# Reshaping a minibinder against a TNase-like protein

The target is a TNase-like domain-containing protein from Actinomycetota, and the starting design is a helical minibinder of 63 residues. All structures and binding outcomes here are computed predictions, with nothing measured experimentally.

Target sequence: MFIALISLLAVLSSCTSANSLQSDIATIVSVIDGDTIVLEVQNQTETVRLLGVDTPETVHPSKPIECFGPEASAFTKATLVKGSTVKLLRDVEPRDRFQRLLVYLFLADGTLFNQLLIDRGFARTLSIEPNTAFASQFATYESNAKDRRVGLWQYCER

Starting design: QEFTPETILAALIKMLANGASEEEIEEYLQKVKEKAGDELYETFSEYAEMMLKMRKEREKENQ

In silico complex, binder last:
Amino acid sequence: MFIALISLLAVLSSCTSANSLQSDIATIVSVIDGDTIVLEVQNQTETVRLLGVDTPETVHPSKPIECFGPEASAFTKATLVKGSTVKLLRDVEPRDRFQRLLVYLFLADGTLFNQLLIDRGFARTLSIEPNTAFASQFATYESNAKDRRVGLWQYCER
Amino acid sequence: QEFTPETILAALIKMLANGASEEEIEEYLQKVKEKAGDELYETFSEYAEMMLKMRKEREKENQ
């Protein structure tokens, strides 16, 4: 009298949603200017615009280069090294009318790069509804950068 | 002396404001290359080239 116990091993297949552009991992491809970066997200090349910040203009063919624009661009390029990994966070509206991704960008050490630009005087704040999750925090960092007279607050005041 | 994006940029801004020659700036950038590597050298060479070009164009306008 032998009871045959048939153990059915169920293989659990998990489906991962791997194609969301809301993925929070990206690789740096290049820097266009201080607040505009080309990166790769889930094997797609994307142009991103950093939320909440406005670096001085450097690349407009018909406008003069703005004060501290070359400095902001050089700082972003030197910090966001090609091939390095960053984390992205989206706000309410994920893209602008030019189809650029609108993001908060975190370095591998957890530094919020958008805020770092403000803190070091490479950018002014720029808050555009509905993407205002960090607006109050960025305004505080900008006030502190002004008080410390760092970056553009030292070199561009008239 | 520490070679970070911030310290390199601060040094170059000061040198340019003081009227440093192209040769003086390149001498500094060679130290950056030696101590901090080719990527920072290339980034800040591009920056310095742009700023020197703007200085030269400003000098032509004053003639």

The binder lays its first and third helices against a largely helical patch of the target. From helix 1, P5 meets target F75 and A78, while E6 touches target F75 and forms a salt bridge with R120. Binder L9 rests against target E71 and F122, and binder I13 against target F68, E71 and Y155.

From helix 3, L40, T43 and F44 gather around target A78. Binder E46 forms a salt bridge with target K77, binder Y47 hydrogen-bonds to target E71, and binder M50 and M51 lie against target P70.

Every change is made in the binder. Each candidate is built from and compared with the reference, the best design so far, which is initially the starting design.

## L9H+L40W

Problem: Would L9H+L40W make the binder better?

Solution: Probably not; it looks far worse. The candidate has no reliable placement on the target, so its new contacts are unknown. Histidine brings polarity to where leucine meets target F122, and tryptophan adds bulk beside target A78. Either could be responsible.

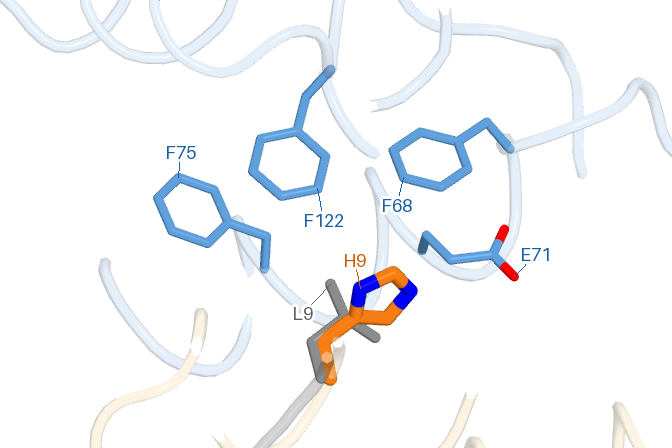
L9H overlaid on the reference pose near target F68, E71, F75 and F122, with the old side chain gray, the new one orange and target residues blue. Here and below, any dashes link polar atoms that lie close in one sampled model; the discussion ignores those that don't recur across predictions.

## F44Y

Problem: Does F44Y damage binding to the target?

Solution: It does; predicted binding suffers greatly. Binder F44 lies against target A74 and A78, whose methyl groups offer no hydrogen-bonding partner. Tyrosine adds only a hydroxyl, yet no convincing complex emerges, suggesting little tolerance for extra length or polarity here.

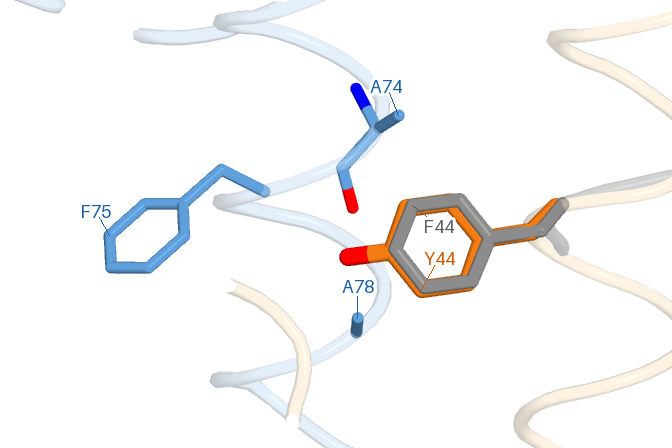
F44Y overlaid on the reference pose beside target A74, F75 and A78.

## E6K+M54V

Problem: For binding to the target, is E6K+M54V an upgrade or a downgrade?

Solution: A large predicted downgrade, with the binder's position left uncertain. Lysine puts a positive charge where E6 pairs with the positive target R120, so repulsion is plausible. Binder M54 has no steady target contact, but valine suits helices poorly and may contribute.

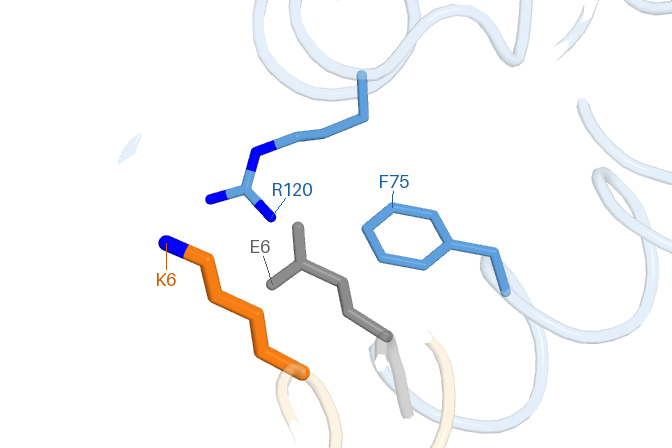
E6K with target F75 and R120.

## F44D

Problem: What consequence does F44D have for binding?

Solution: Modelled binding becomes much weaker, and no dependable pose remains. A short, charged aspartate replaces the ring covering target A74 and A78. It probably sacrifices hydrophobic contact and is costly to bury.

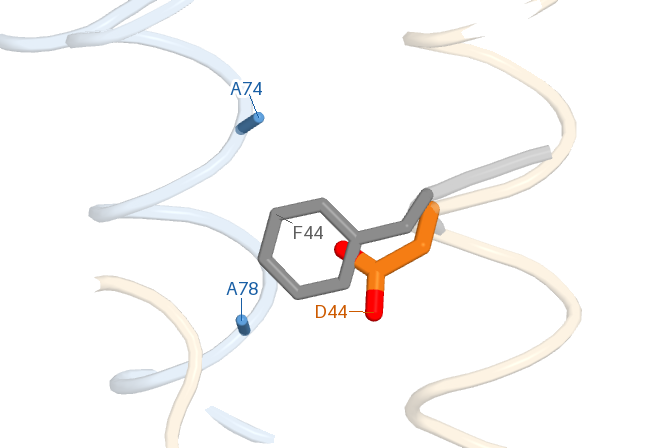
F44D overlaid on the reference pose beside target A74 and A78.

## E6Q+L9I

Problem: Would E6Q+L9I improve the binder?

Solution: Probably not; it looks much worse and cannot be placed with confidence. Glutamine keeps the size of E6 but lacks the charge for a salt bridge with target R120. Isoleucine branches closer to the backbone than L9, which may spoil the fit against target E71 and F122. The two effects cannot be separated.

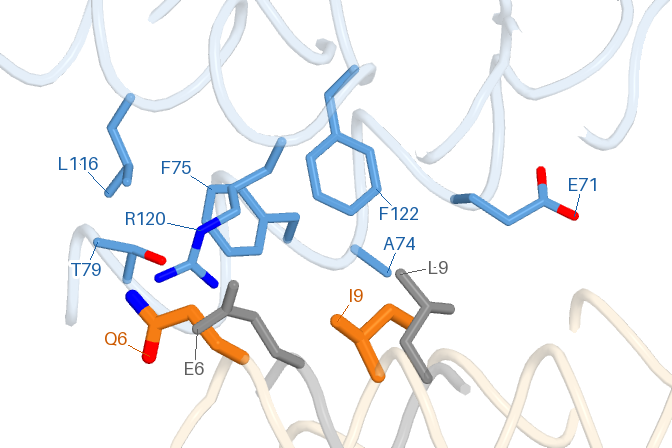
E6Q+L9I among target residues including E71, F75, R120 and F122.

## Y47K

Problem: Does Y47K harm binding to the target?

Solution: It does; computed binding falls sharply, leaving no trustworthy pose. Binder Y47 covers target P70, E71 and A74 and hydrogen-bonds to E71. Lysine could in principle pair with that glutamate, but charge apparently cannot substitute for a broad ring with a hydroxyl.

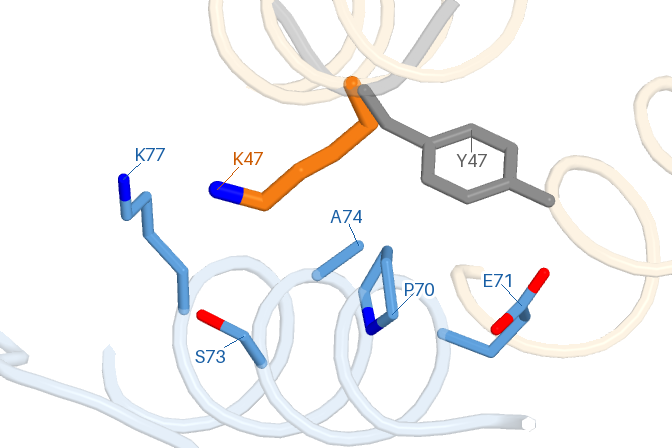
Y47K overlaid on the reference pose near target P70, E71, A74 and K77.

## F44Q+E46D

Problem: Is F44Q+E46D an upgrade or a downgrade?

Solution: A steep downgrade in the prediction, with no settled arrangement. Glutamine puts a polar group where F44 covers target A74 and A78. Aspartate keeps the charge of E46 but has less reach toward target K77. The earlier single changes cast suspicion on position 44, though both may matter.

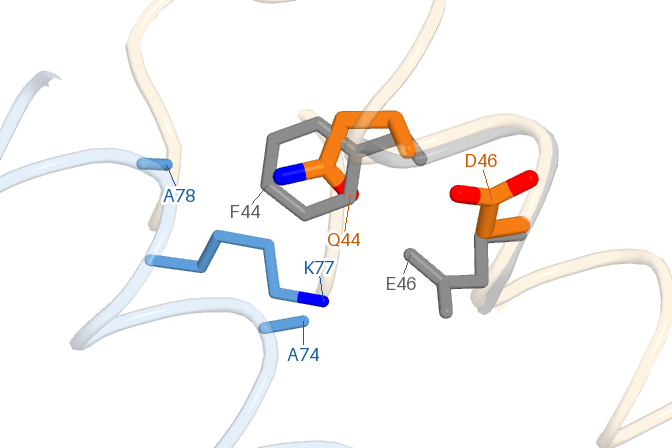
F44Q+E46D overlaid on the reference pose with target A74, K77 and A78.

## I13E+M54L

Problem: What does I13E+M54L do to binding?

Solution: Binding is expected to become far weaker, and the pose is unresolved. Binder I13 sits among target F68, Y155 and E71, so glutamate would face two aromatic rings and a like charge. That seems a likelier cause than the mild M54L, although neither is tested alone.

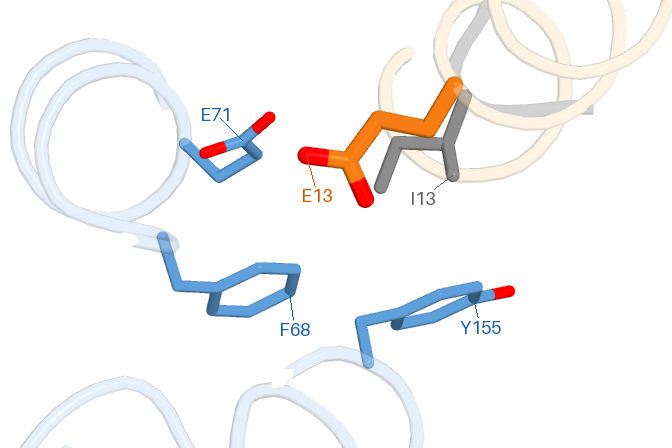
I13E overlaid on the reference pose with target F68, E71 and Y155.

## I13F+Y47N

Problem: Would I13F+Y47N make a better binder?

Solution: Probably not; it looks far worse, without a credible placement. Phenylalanine may crowd the space that I13 fills beside target F68 and Y155. Asparagine gives up the ring of Y47 and may fall short of target E71. The loss could come from either or both.

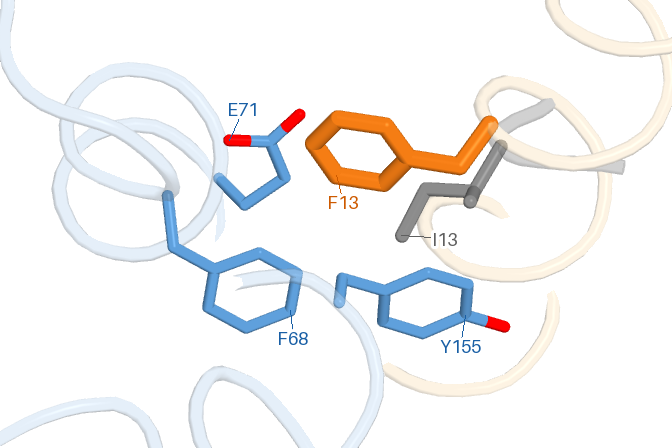
I13F overlaid on the reference pose with target F68, E71 and Y155.

## E6D+L9G

Problem: Does E6D+L9G damage binding?

Solution: It does; predicted binding suffers badly and the docking becomes uncertain. Aspartate shortens the acid that reaches target R120. Glycine removes the side chain touching target E71 and F122 and may also loosen helix 1. Their shares of the damage are unknown.

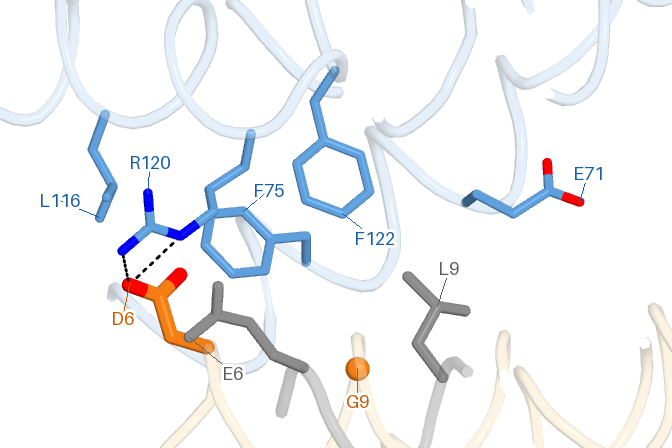
E6D+L9G near target E71, F75, R120 and F122.

## P5L+F44I

Problem: For binding, is P5L+F44I a step up or a step down?

Solution: A large predicted step down, with no reliable complex. Leucine is bulkier than the proline beside target F75 and A78, and isoleucine lacks the flat face that F44 offers target A74 and A78. Both are hydrophobic, so shape probably matters at one or both positions.

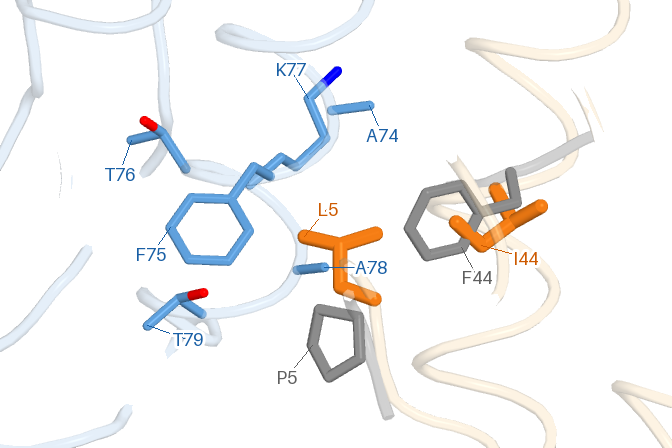
P5L+F44I overlaid on the reference pose along target A74 through T79.

## E46Y

Problem: What consequence does E46Y have for binding?

Solution: Computed binding becomes much weaker, and the binder finds no clear position. Tyrosine cannot reproduce the salt bridge between binder E46 and target K77, which suggests that this charge pair helps anchor helix 3.

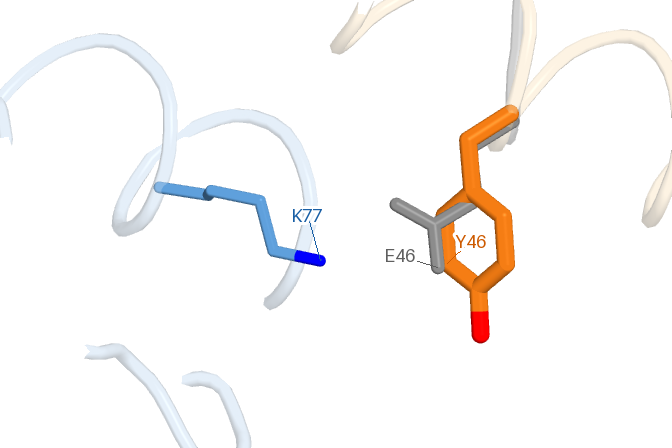
E46Y overlaid on the reference pose beside target K77.

## M51Q

Problem: Would M51Q make the binder better?

Solution: Probably, yes; it looks far better. Binder M51 rests against target P70, whereas glutamine only grazes P70 and E71. These contacts do not explain the gain, though a polar side chain may suit the edge of the interface. M51Q is carried forward in the new reference.

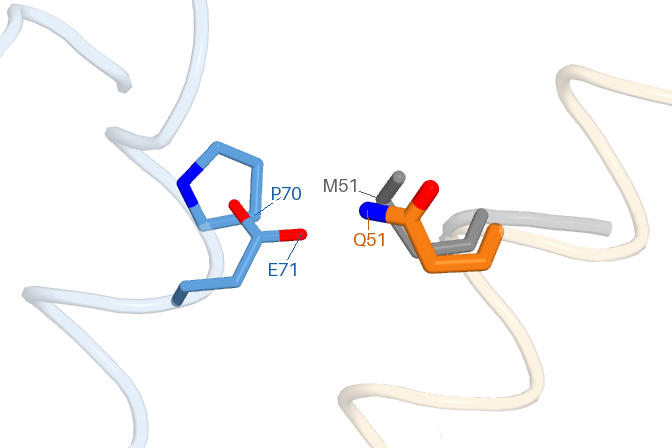
M51Q with target P70 and E71.

## I13V+E39Y

Problem: Does adding I13V+E39Y damage binding?

Solution: It does; modelled binding suffers heavily. Binder V13 keeps the contact with target Y155 but loses F68 and E71. Where binder E39 merely brushes target V81, tyrosine lies against it and hydrogen-bonds to the backbone of target K77. Elsewhere, binder E6 loses target F75 and binder T43 loses target A74. The added contacts apparently cannot offset the losses, and neither change is kept.

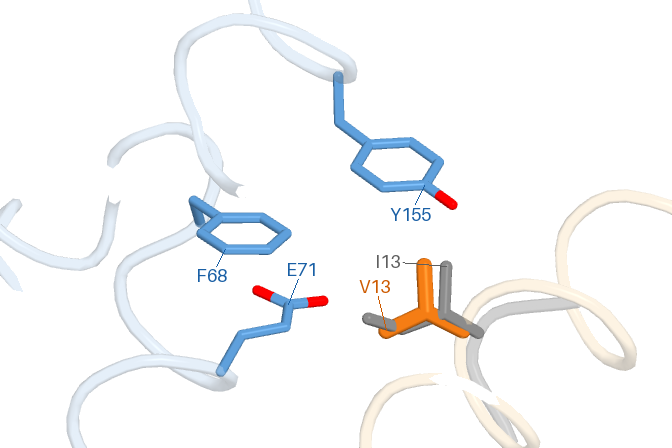
I13V with target F68, E71 and Y155.

## E39D

Problem: Is E39D an upgrade or a downgrade?

Solution: Neither; the prediction is a sideways move. Both acids only skim target V81, so shortening the side chain probably gives up little. The reference keeps E39.

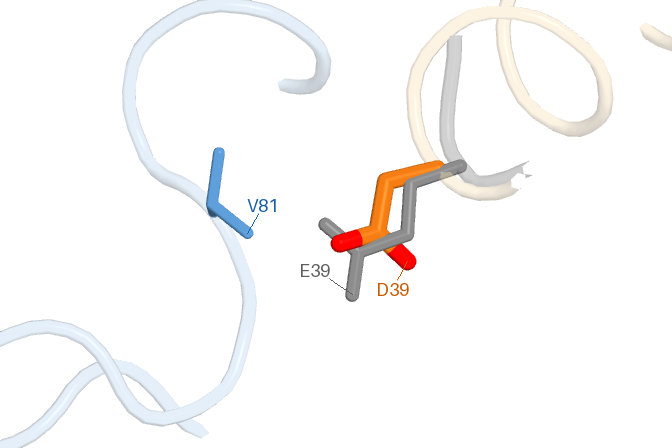
E39D beside target V81.

## I13V

Problem: What does I13V alone do to binding?

Solution: Predicted binding becomes far weaker. Valine again reaches target Y155 but not F68 or E71, and binder E6 and T43 again lose target F75 and A74, respectively. Removing one carbon is enough for a large loss, so the result for I13V+E39Y need not reflect any harm from tyrosine.

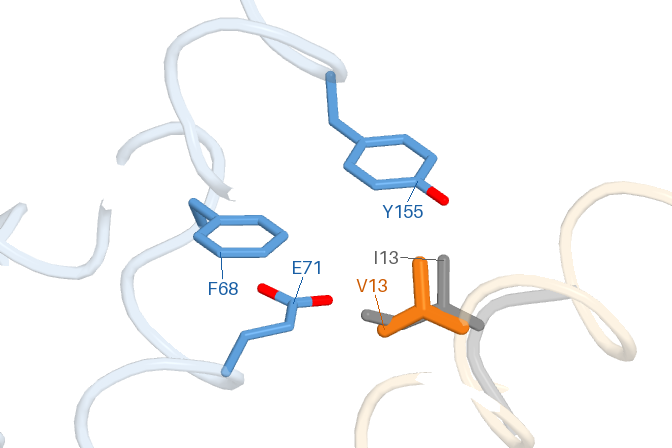
I13V beside target F68, E71 and Y155.

## E46Y with M51Q in place

Problem: Would E46Y improve the reference that carries M51Q?

Solution: Probably not; it looks far worse here too. This time the contacts can be read: the salt bridge to target K77 disappears, and tyrosine finds no lasting partner. Binder E6 also loses target F75, and binder M50 loses target P70. A loss in both backgrounds strengthens the case for an acid at this position.

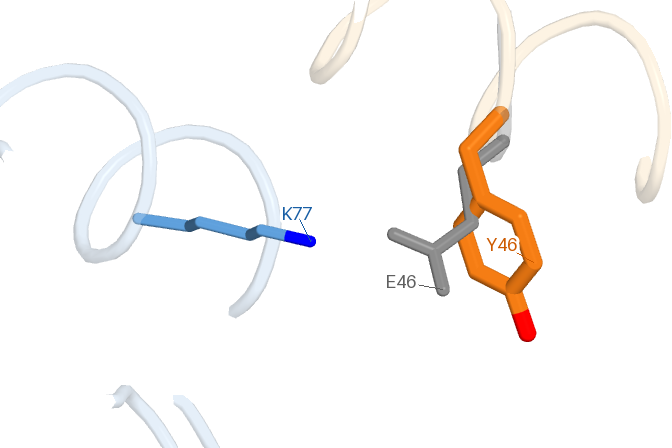
E46Y with target K77.

## L9K

Problem: Does L9K hurt binding to the target?

Solution: It does; binding is predicted to suffer greatly. Binder L9 lies against target E71 and F122, but with lysine the binder adopts a different pose, in which K9 hydrogen-bonds to target T79. Despite the nearby glutamate, the original site seems to prefer a nonpolar side chain.

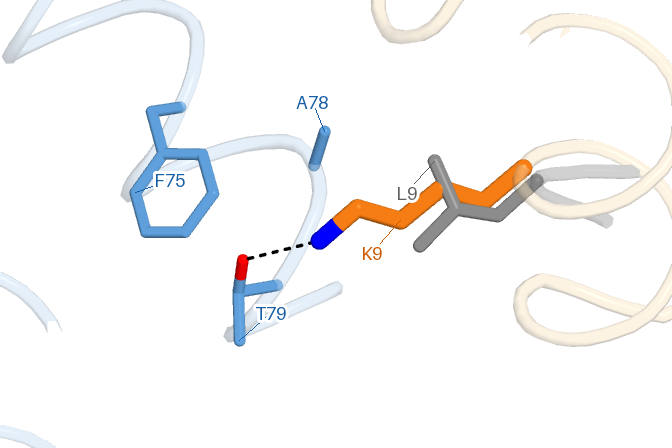
L9K near target F75, A78 and T79, with the reference binder overlaid on the candidate's pose.

## A10M+E39Y

Problem: Is A10M+E39Y an upgrade or a downgrade?

Solution: A predicted upgrade. Binder A10 has no steady target contact, while the longer methionine reaches the ring of target F122. Binder Y39 replaces a glancing touch on target V81 with contact against V81 and K82 and a hydrogen bond to the K77 backbone. Both changes plausibly help, but neither is isolated.

Binder E6 loses target F75, and binder T43 and F44 lose target A74, so those contacts appear dispensable here. This points to target F68 and E71 as the more important losses with I13V. Both changes join the reference.

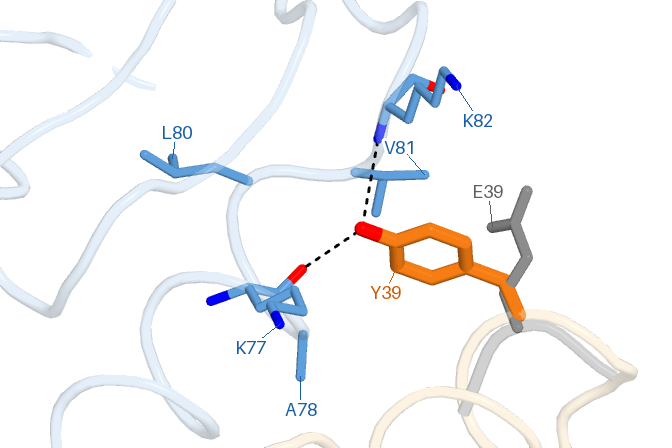
E39Y with target K77, A78, L80, V81 and K82.

## The final design: A10M+E39Y+M51Q

The best design carries these three changes. Its interface is modelled with confidence, and it is predicted to be far better than the start.

Final sequence: QEFTPETILMALIKMLANGASEEEIEEYLQKVKEKAGDYLYETFSEYAEMQLKMRKEREKENQ

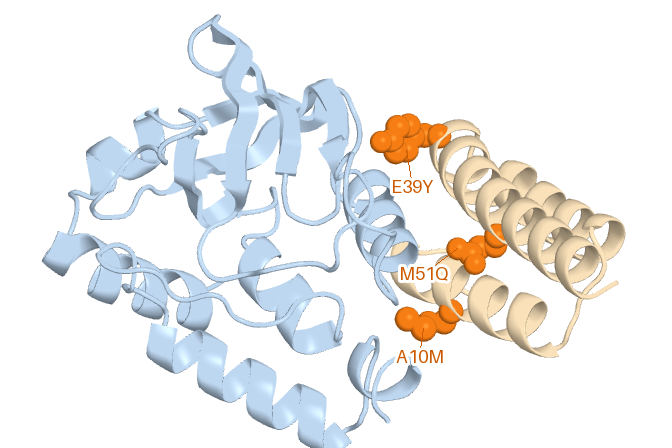
The whole final complex, with the target pale blue, the binder pale orange and side chains that differ from the start as orange spheres.

## What this target wants from a binder

The predictions favor a closely fitted hydrophobic center. On the binder, that means leucine at 9 against target F122, isoleucine at 13 reaching target F68, E71 and Y155, phenylalanine at 44 over target A78, and tyrosine at 47 covering target P70 and A74 while hydrogen-bonding to E71. They also favor glutamates at binder positions 46 and 6, opposite target K77 and R120, although the evidence for position 6 comes only from paired changes.

The predicted gains lie around this center: a polar glutamine at binder position 51 and, taken together, methionine at 10 reaching target F122 and tyrosine at 39 reaching the target's V81 and K82 loop. The predictions argue against putting charges in the hydrophobic center, removing the salt-bridging acids, or assuming that a near match such as I13V or F44Y is harmless.